Side-chain swaps in an antibody against a Caulobacteraceae endonuclease domain

The target was an endonuclease domain-containing protein from Caulobacteraceae, possibly just one domain of it: MPEVLVWQALRGGRLVGRRFRRQHPVGPYILDFYCDELQLAVEIDGHSHDHPDRIAHDQRRTGWLNRQGVQMIRLAARDVLADMDGALGIIRRTVGR

The starting antibody Fv had these heavy (HC) and light (LC) chains, each numbered sequentially: VH: EVQLVESGGGLVQPGKSLKLSCEASGFVFYAFPMHWVRQAPGRGLESVAYINRDGSTTKYADAVKGRFTVSRDNAKNLLFLQMNILKSEDTAMYYCARLKLKTAYWGQGTMVTVSS VL: DIQMTQSPSSLPASLGDRVTINCQASQDIENALNWYQQKPGKAPKLLIYYASKLKDGVPSRFSGSGSGRDSSFTISSLESEDIGSYYCQQSYSEFRTFGPGTKLEIK

Predicted complex (target, then binder):
């Protein structure tokens, strides 16, 4: 649901003038939304209180992606639903900087 | 088209300094980490320096630590390598490179010769 | 730094031969290993990425395998245009490091 809303804002270069792809593989990981031109991933996270194993996996994944030069924006699903403009603003500010 | 163009090489005496430049075009330069890689005549490839996208993290080969400094100007799409206290062992072709997991782009290289 | 080794350092071979070059890392690098070809006077060219993925436009006679610390690169049937130097390069850490190279020569 929140993933669909964010995709509607990103597709066709609508938000930041750059192409994003959905469910994009990078090495052993699949990214929710990825812009190759900016090395930028946008992830929708619905799991704020998770098992230790998931937290450790996410840390390994983030570390691996950072070593590959991928910048990561994580958006909480509830924040997207509650304030879509604010969530998109984070993406715009990151790209504009 | 991704292009990387090095400049600043030449003949220099031991103990002197030289600054290399690399002009990038055809991609969003500030979004990419960048690399300097060198190759002495008849020898293999050796990574020299790494700099992340905003310049906040740099890394160097042991042989050049304390003598070389990598930097970048993201507004001008320029990557630099300041080489101080040059030694004959630093004689090499120096390449500016964008090295990603799935892609690699290299400049043509600029030759640095350190000789008395 | 992650140290990389290669064997052999020099590889004489005949046209049509199957050639294999081995690469070893000083630590587990998972599948984050690339293979480059370099012709004299030219910048290196990426052939294989992520240990086994063939770069677009690279002939299918080239292949790569391995993970962890050990990887190999194979040319199934050597052609004259394959002469040059070959390097492995780890992509696991931010500071990339290269193997010392293998010089592939006819005969």
């Amino acid at each position: 649901m929140p993933e669909v809303l964010v995709w509607q804002a990103l597709r066709g270069g609508r938000l930041v003038g750059r192409r994003f792809r959905r469910q994009h593989p990078v090495g052993p990981y699949i990214l929710d939304f990825y812009c190759d031109e900016l090395q930028l991933a946008v992830e929708i996270d619905g799991h704020s209180h998770d098992h230790p194993d998931r937290i450790a996996h996410d840390q390994r994944r983030t570390g691996w992606l950072n070593r590959q030069g991928v910048q990561m924006i994580r958006l909480a699903a509830r924040d997207v639903l509650a304030d879509m403009d604010g969530a998109l603003g984070i993406i715009r500010r990151t790209v504009g900087r | 088209e991704v292009q990387l163009v090095e400049s600043g090489g030449g003949l220099v005496q031991p103990g002197k300094s030289l600054k290399l430049s690399c002009e990038a075009s055809g991609f969003v330069f500030y979004a990419f980490p960048m690399h300097w890689v060198r190759q002495a005549p008849g020898r293999g490839l050796e990574s020299v320096a790494y700099i992340n996208r905003d310049g906040s993290t740099t890394k160097y080969a042991d042989a050049v630590k304390g003598r070389f400094t990598v930097s970048r100007d993201n507004a001008k799409n320029l990557l630099f390598l300041q080489m101080n206290i040059l030694k004959s062992e630093d004689t090499a072709m120096y390449y500016c490179a964008r090295l990603k997991l799935k892609t690699a782009y290299w400049g043509q290289g600029t030759m640095v010769t350190v000789s008395s | 730094d992650i140290q990389m080794t290669q064997s052999p350092s020099s590889l004489p071979a005949s046209l049509g031969d199957r050639v294999t070059i081995n690469c070893q890392a000083s630590q587990d690098i998972e599948n984050a290993l690339n293979w480059y070809q370099q012709k004299p006077g030219k910048a290196p060219k990426l052939l294989i990425y992520y240990a086994s993925k063939l770069k677009d436009g690279v002939p299918s006679r080239f292949s790569g395998s391995g993970s962890g610390r050990d990887s190999s690169f194979t040319i199934s049937s050597l052609e004259s245009e394959d002469i040059g130097s070959y390097y492995c390069q780890q992509s696991y850490s931010e500071f990339r490091t290269f193997g010392p190279g293998t010089k592939l020569e006819i005969k």

All structures and binding changes described here were computed, not measured at the bench.

1. The first round made HC L99E and LC A32N in the starting design, where neither old residue had a steady contact with the target. Our model suggested that the pair hindered recognition, so the start remained the template, meaning the best design so far. LC N32 hydrogen-bonded to target W64 and lay against it, while HC K100 traded its hydrogen bonds for a salt bridge to target D36. HC E99 found no target partner, and an unpaired charge in place of leucine may have been costly.

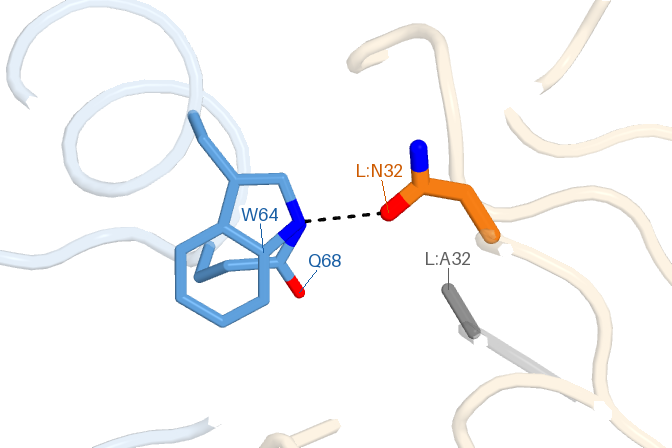
LC A32N is shown near target W64 and Q68, with the old side chain gray, the new one orange and target residues blue. In every panel, a dashed line is a polar contact in that particular model; the discussion ignores those that don't recur across predictions.

2. Next came HC Y30W and HC F32N. The tyrosine had hydrogen-bonded to the backbone of target V95, and the phenylalanine had rested on target E37 and Q39. There was reason to expect binding neither much stronger nor much weaker, and the template stayed. HC W30 spread over target L38, V95 and R97, and HC N32 hydrogen-bonded to target Q39. HC K100 lost its hydrogen bonds, however, so gains and losses may have cancelled.

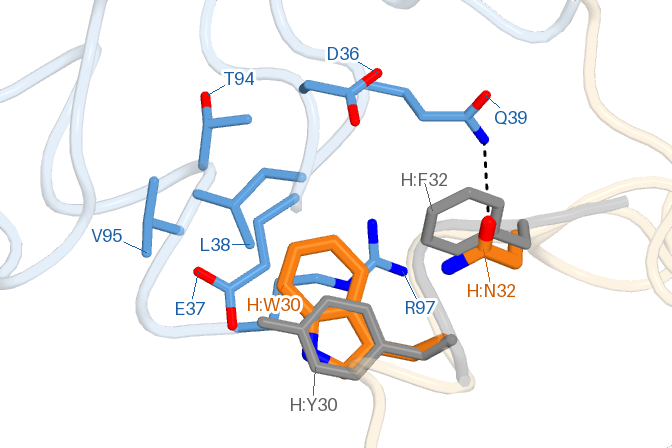
HC Y30W and HC F32N are shown with target L38, Q39, V95 and R97.

3. This round paired HC L101I with LC E94Q. The leucine had leaned on target W64, and the glutamate on target R67. Introducing these swaps lowered predicted affinity, and both were dropped. HC I101 met target Q68 instead of W64, while LC Q94 only grazed target N66. Isoleucine branches closer to the backbone than leucine, which perhaps spoiled the fit against the target's tryptophan.

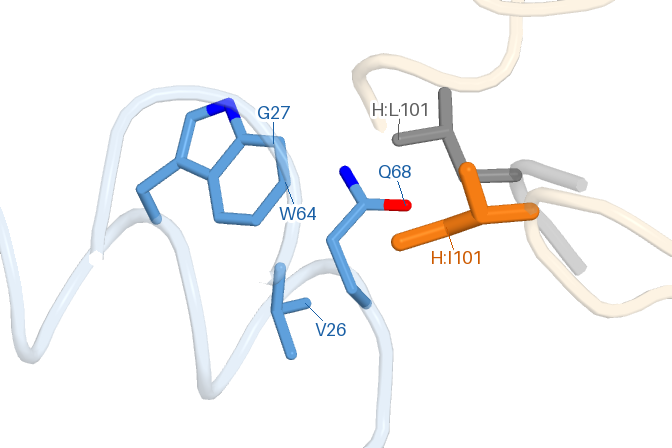
HC L101I is shown among target V26, G27, W64 and Q68.

4. HC Y30W returned, now with HC K100R. The tyrosine had hydrogen-bonded to the backbone of target V95, and the lysine to target Q39 and the backbone of target Q68. The change was computed to be about neutral for binding and was not kept. HC R100 formed a salt bridge with target D36 and hydrogen bonds with target Y34 and Q39, while HC W30 touched target L38. These contacts may simply have replaced the lost backbone bonds.

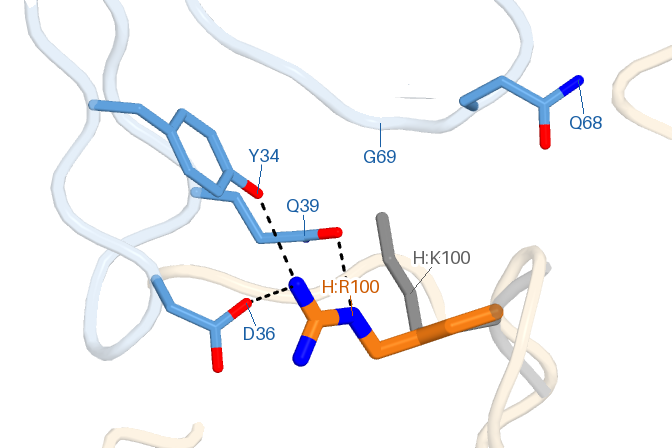
HC K100R is shown with target Y34, D36, Q39 and Q68.

5. The next round combined LC A32N and LC Y92W. The alanine had made no lasting contact, and the tyrosine's backbone had hydrogen-bonded to target R67. Our model suggested enhanced recognition, and this became the template. LC W92 kept the backbone bond and laid its larger ring against target W64 and R67, while LC N32 again hydrogen-bonded to target W64. HC K100 also switched to a salt bridge with target D36. Enclosing the target's tryptophan plausibly helped, though neither swap was tested alone.

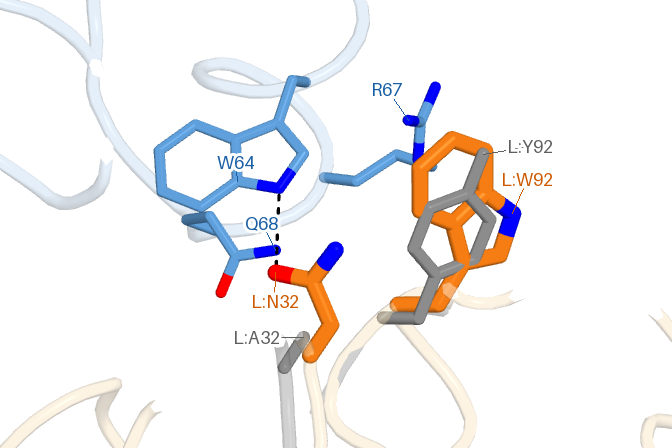
LC Y92W and LC A32N are shown beside target W64, R67 and Q68.

6. HC V28W and HC A31H replaced two small residues that sat against target L38, the alanine also bonding through its backbone to target Q39. Binding was expected to be far weaker, and the template stood. The model could not place this variant reliably, so there were no new contacts to read. Two bulky rings may have overcrowded a close approach to the target.

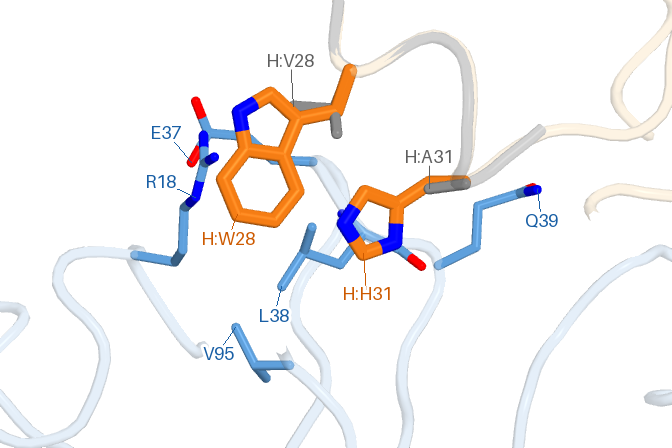
HC A31H and HC V28W are laid onto the earlier design's pose, near target E37, L38 and Q39.

7. This round tried HC F32N with LC R96T. The phenylalanine had covered target E37 and Q39, whereas the arginine had only brushed target R67 and Q68. Introducing the pair sharply lowered modelled affinity, and it was discarded. HC N32 hydrogen-bonded to target Q39, and LC T96 held no steady contact. The contacts did not explain so large a loss. Since HC F32N had been tolerated in different company in round 2, suspicion fell on removing the arginine.

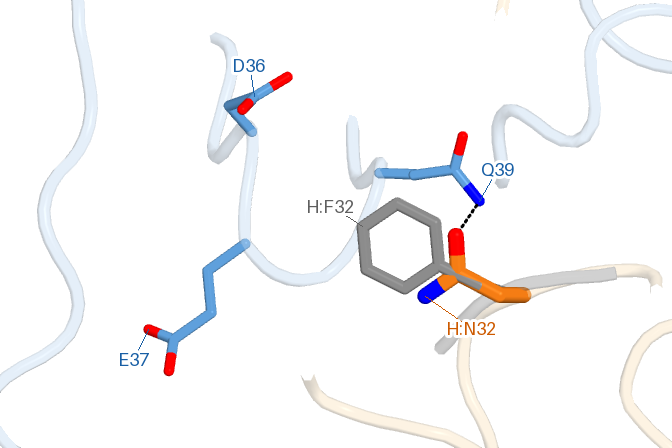
HC F32N is shown with target D36, E37 and Q39.

8. Then came HC R53D and LC S91A. The arginine had hydrogen-bonded to the backbone of target G69 and lain along target Q71, and the serine's backbone had bonded to target Q68. The change was predicted to hurt binding badly and was set aside. No dependable complex emerged. A short, negative aspartate probably could not replace the arginine's reach and hydrogen-bond donors, although losing the serine hydroxyl may also have unsettled its loop.

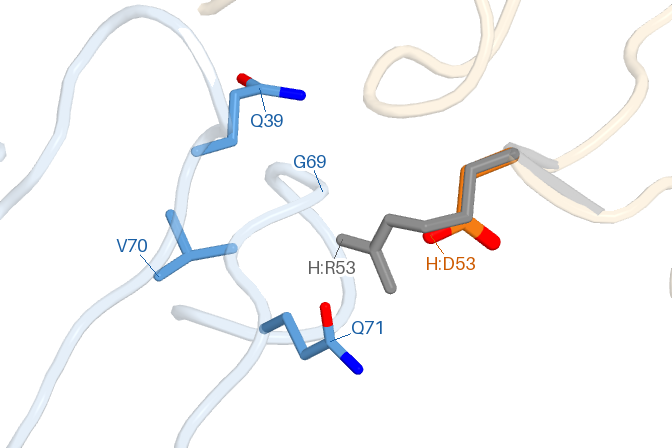
HC R53D is laid onto the earlier design's pose, near target Q39, G69, V70 and Q71.

9. The next swaps were HC Y30F and HC L101H. In this template the tyrosine only skimmed target L38 and V95, while the leucine pressed on target W64. Our model suggested that the pair severely hindered recognition, so neither was retained. The variant's position on the target was uncertain. With the tyrosine so lightly engaged, the likelier cause was a polar histidine where leucine had offered a hydrophobic surface.

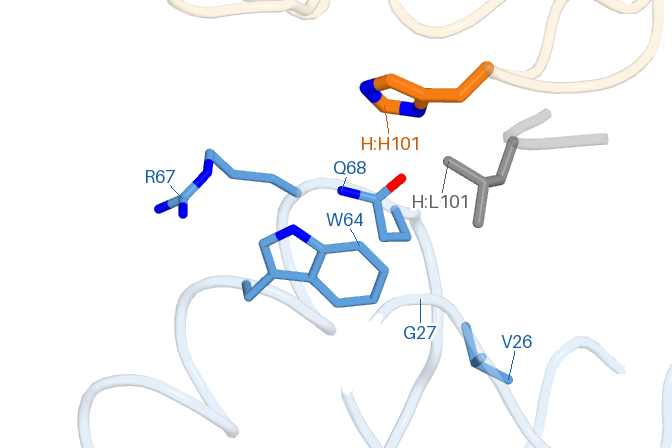
HC L101H is shown with target V26, W64, R67 and Q68.

10. HC A31L was joined by HC K100H. The alanine had touched target L38 and made a backbone bond to target Q39, and the lysine had paired with target D36 while resting on Q39. There was reason to expect much weaker binding, and the template was unchanged. Again the model settled on no convincing arrangement. Histidine, shorter and mostly uncharged, would probably forfeit the salt bridge, and leucine may have been too large for the alanine's place.

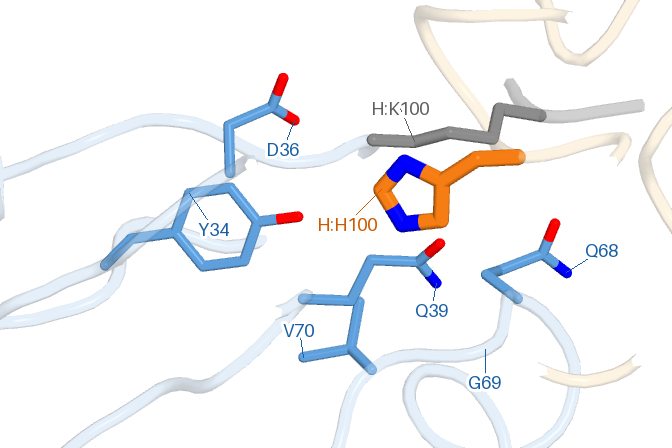
HC K100H is shown with target Y34, D36, Q39 and Q68.

11. This round made HC F32A and LC R96V, replacing the ring on target E37 and Q39 and the arginine at the fringe of target R67 and Q68. Introducing them lowered computed affinity, and they were dropped. HC A32 scarcely reached target Q39, LC V96 had no stable partner, and HC A31 lost its backbone bond. New contacts from HC R98 and LC Y50 apparently did not compensate. Reduced packing, the missing arginine, or both could have been responsible.

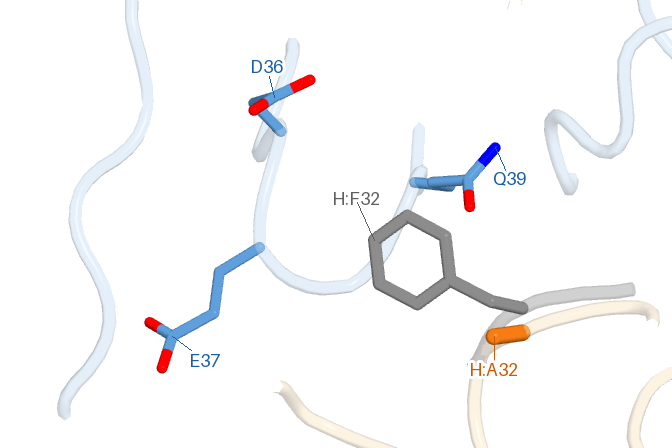
HC F32A is shown beside target D36, E37 and Q39.

12. LC N32D and LC W92E revisited the asparagine bonded to target W64 and the tryptophan spanning target W64 and R67. The change hurt predicted binding, so the template stayed. LC D32 preserved the asparagine's contacts, and LC E92 kept the backbone bond and gained a salt bridge to target R67. The ring's packing was gone, though. Charges are costly to strip of water, and the new ion pair was probably worth less than the aromatic surface it replaced.

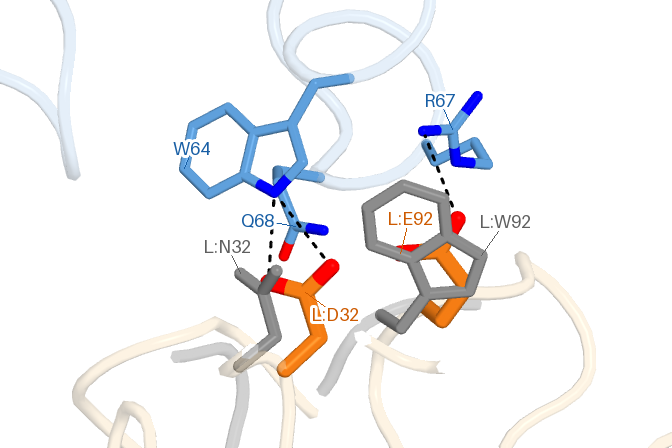
LC W92E and LC N32D are shown with target W64, R67 and Q68.

13. HC K100R was tried again, with LC E94Y. The lysine had engaged target D36 and Q39, and the glutamate had rested on target R67. Our model suggested that the pair enhanced recognition, and both entered the template. HC R100 kept the salt bridge and added hydrogen bonds to target Y34 and Q39. LC Y94 covered target N66 and R67, and LC R96 now bonded to the backbone of target R67. Arginine's extra donors and tyrosine's broad face may both have contributed, since HC K100R had brought no net gain with its partner in round 4.

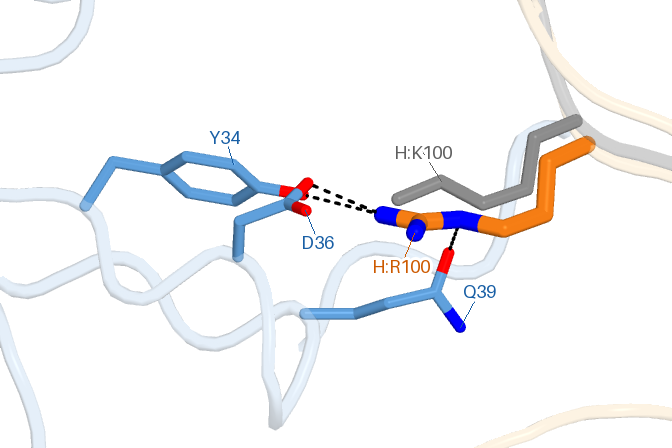
HC K100R is shown beside target Y34, D36 and Q39.

14. This round paired HC Y30W with HC F32I. The tyrosine had been hydrogen-bonding to the backbones of target V95 and R97 and touching the latter, while the phenylalanine lay on target E37 and Q39. There was reason to expect stronger binding, and this became the template. HC W30 stretched across target L38, V95 and R97, and HC I32 kept contact with target Q39. Nearby hydrogen bonds rearranged, with HC R53 gaining one to target Q71 and HC A31 losing its own. A broader ring beside a smaller hydrophobic neighbour perhaps fitted this surface better.

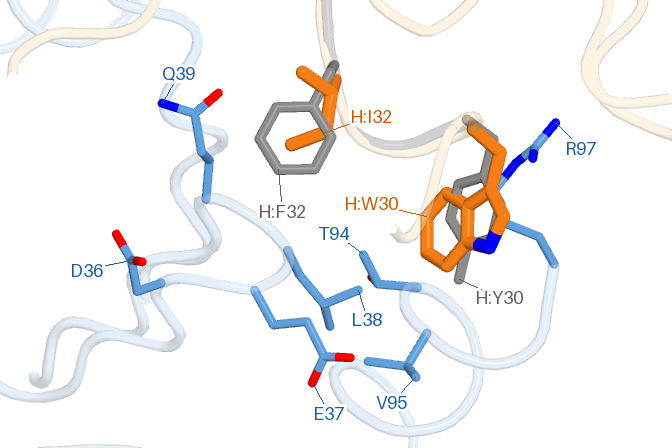
HC Y30W and HC F32I are shown with target L38, Q39, V95 and R97.

15. Next were LC N32H and LC Y50G. The asparagine had bonded to target W64, and the tyrosine had lain over target G27 and P28. Introducing these swaps greatly lowered predicted affinity, and neither was kept. LC H32 still hydrogen-bonded to target W64 and touched its ring, but LC G50 no longer engaged the target. Losing the aromatic cover over that target loop was the likelier cause.

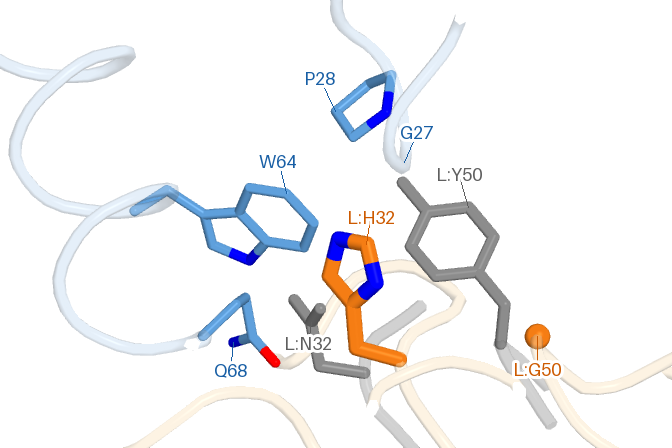
LC N32H and LC Y50G are shown with target G27, P28, W64 and Q68.

16. HC I32M and LC Y94D replaced the isoleucine on target Q39 and the tyrosine on target N66 and R67. The change was roughly neutral for modelled binding, and the template remained. HC M32 reached target L38 as well as Q39, while LC D94 touched only target R67, and LC W92 slipped off target W64. The methionine's extra packing may have offset losses elsewhere.

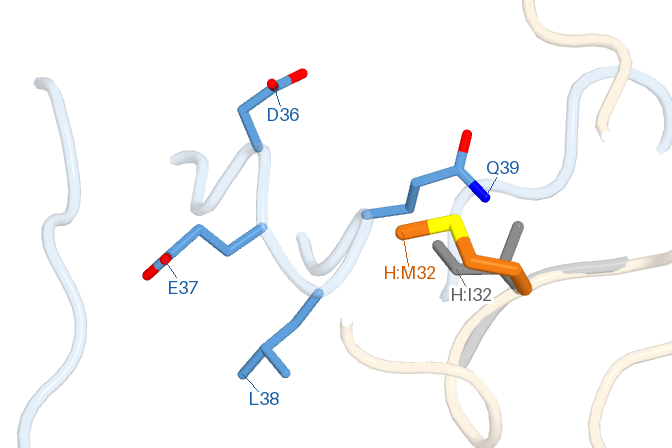
HC I32M is shown with target D36, E37, L38 and Q39.

The best design was the template from round 14, predicted to bind far better than the start. It carried HC Y30W, F32I and K100R together with LC A32N, Y92W and E94Y: VH: EVQLVESGGGLVQPGKSLKLSCEASGFVFWAIPMHWVRQAPGRGLESVAYINRDGSTTKYADAVKGRFTVSRDNAKNLLFLQMNILKSEDTAMYYCARLRLKTAYWGQGTMVTVSS VL: DIQMTQSPSSLPASLGDRVTINCQASQDIENNLNWYQQKPGKAPKLLIYYASKLKDGVPSRFSGSGSGRDSSFTISSLESEDIGSYYCQQSWSYFRTFGPGTKLEIK

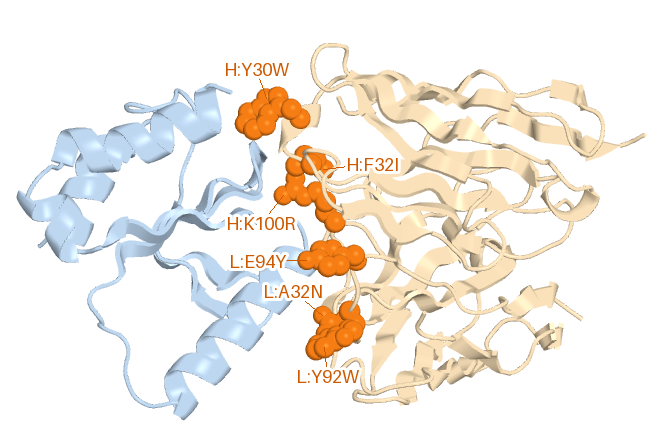
The whole final complex is shown with the target pale blue, the binder pale orange and the side chains that differ from the start as orange spheres.

So what did this target want from a binder? Because the swaps came in pairs, each preference remained an inference. Around target W64, N66 and R67, the predictions favored broad packing supported by hydrogen bonds: tryptophan at LC 92, leucine at HC 101 and a hydrogen-bonding residue such as asparagine at LC 32. Tyrosine suited LC 94, though it did not appear essential. They also favored keeping LC Y50 over target G27 and P28, along with LC S91 and LC R96.

Around target D36 to Q39, the predictions favored a long positive side chain at HC 100, tryptophan at HC 30 paired with a medium hydrophobic residue at HC 32, and small residues at HC 28 and 31. Arginine suited HC 53, beside target Q71.

They argued against bulk at HC 28 and 31, acids at HC 53, HC 99 and LC 92, histidine at HC 100 or 101, and shortening LC Y50 or LC R96. Designs that gave up aromatic packing at LC 50 or LC 92 were predicted to bind less well, even when they kept a nearby hydrogen bond or gained a salt bridge.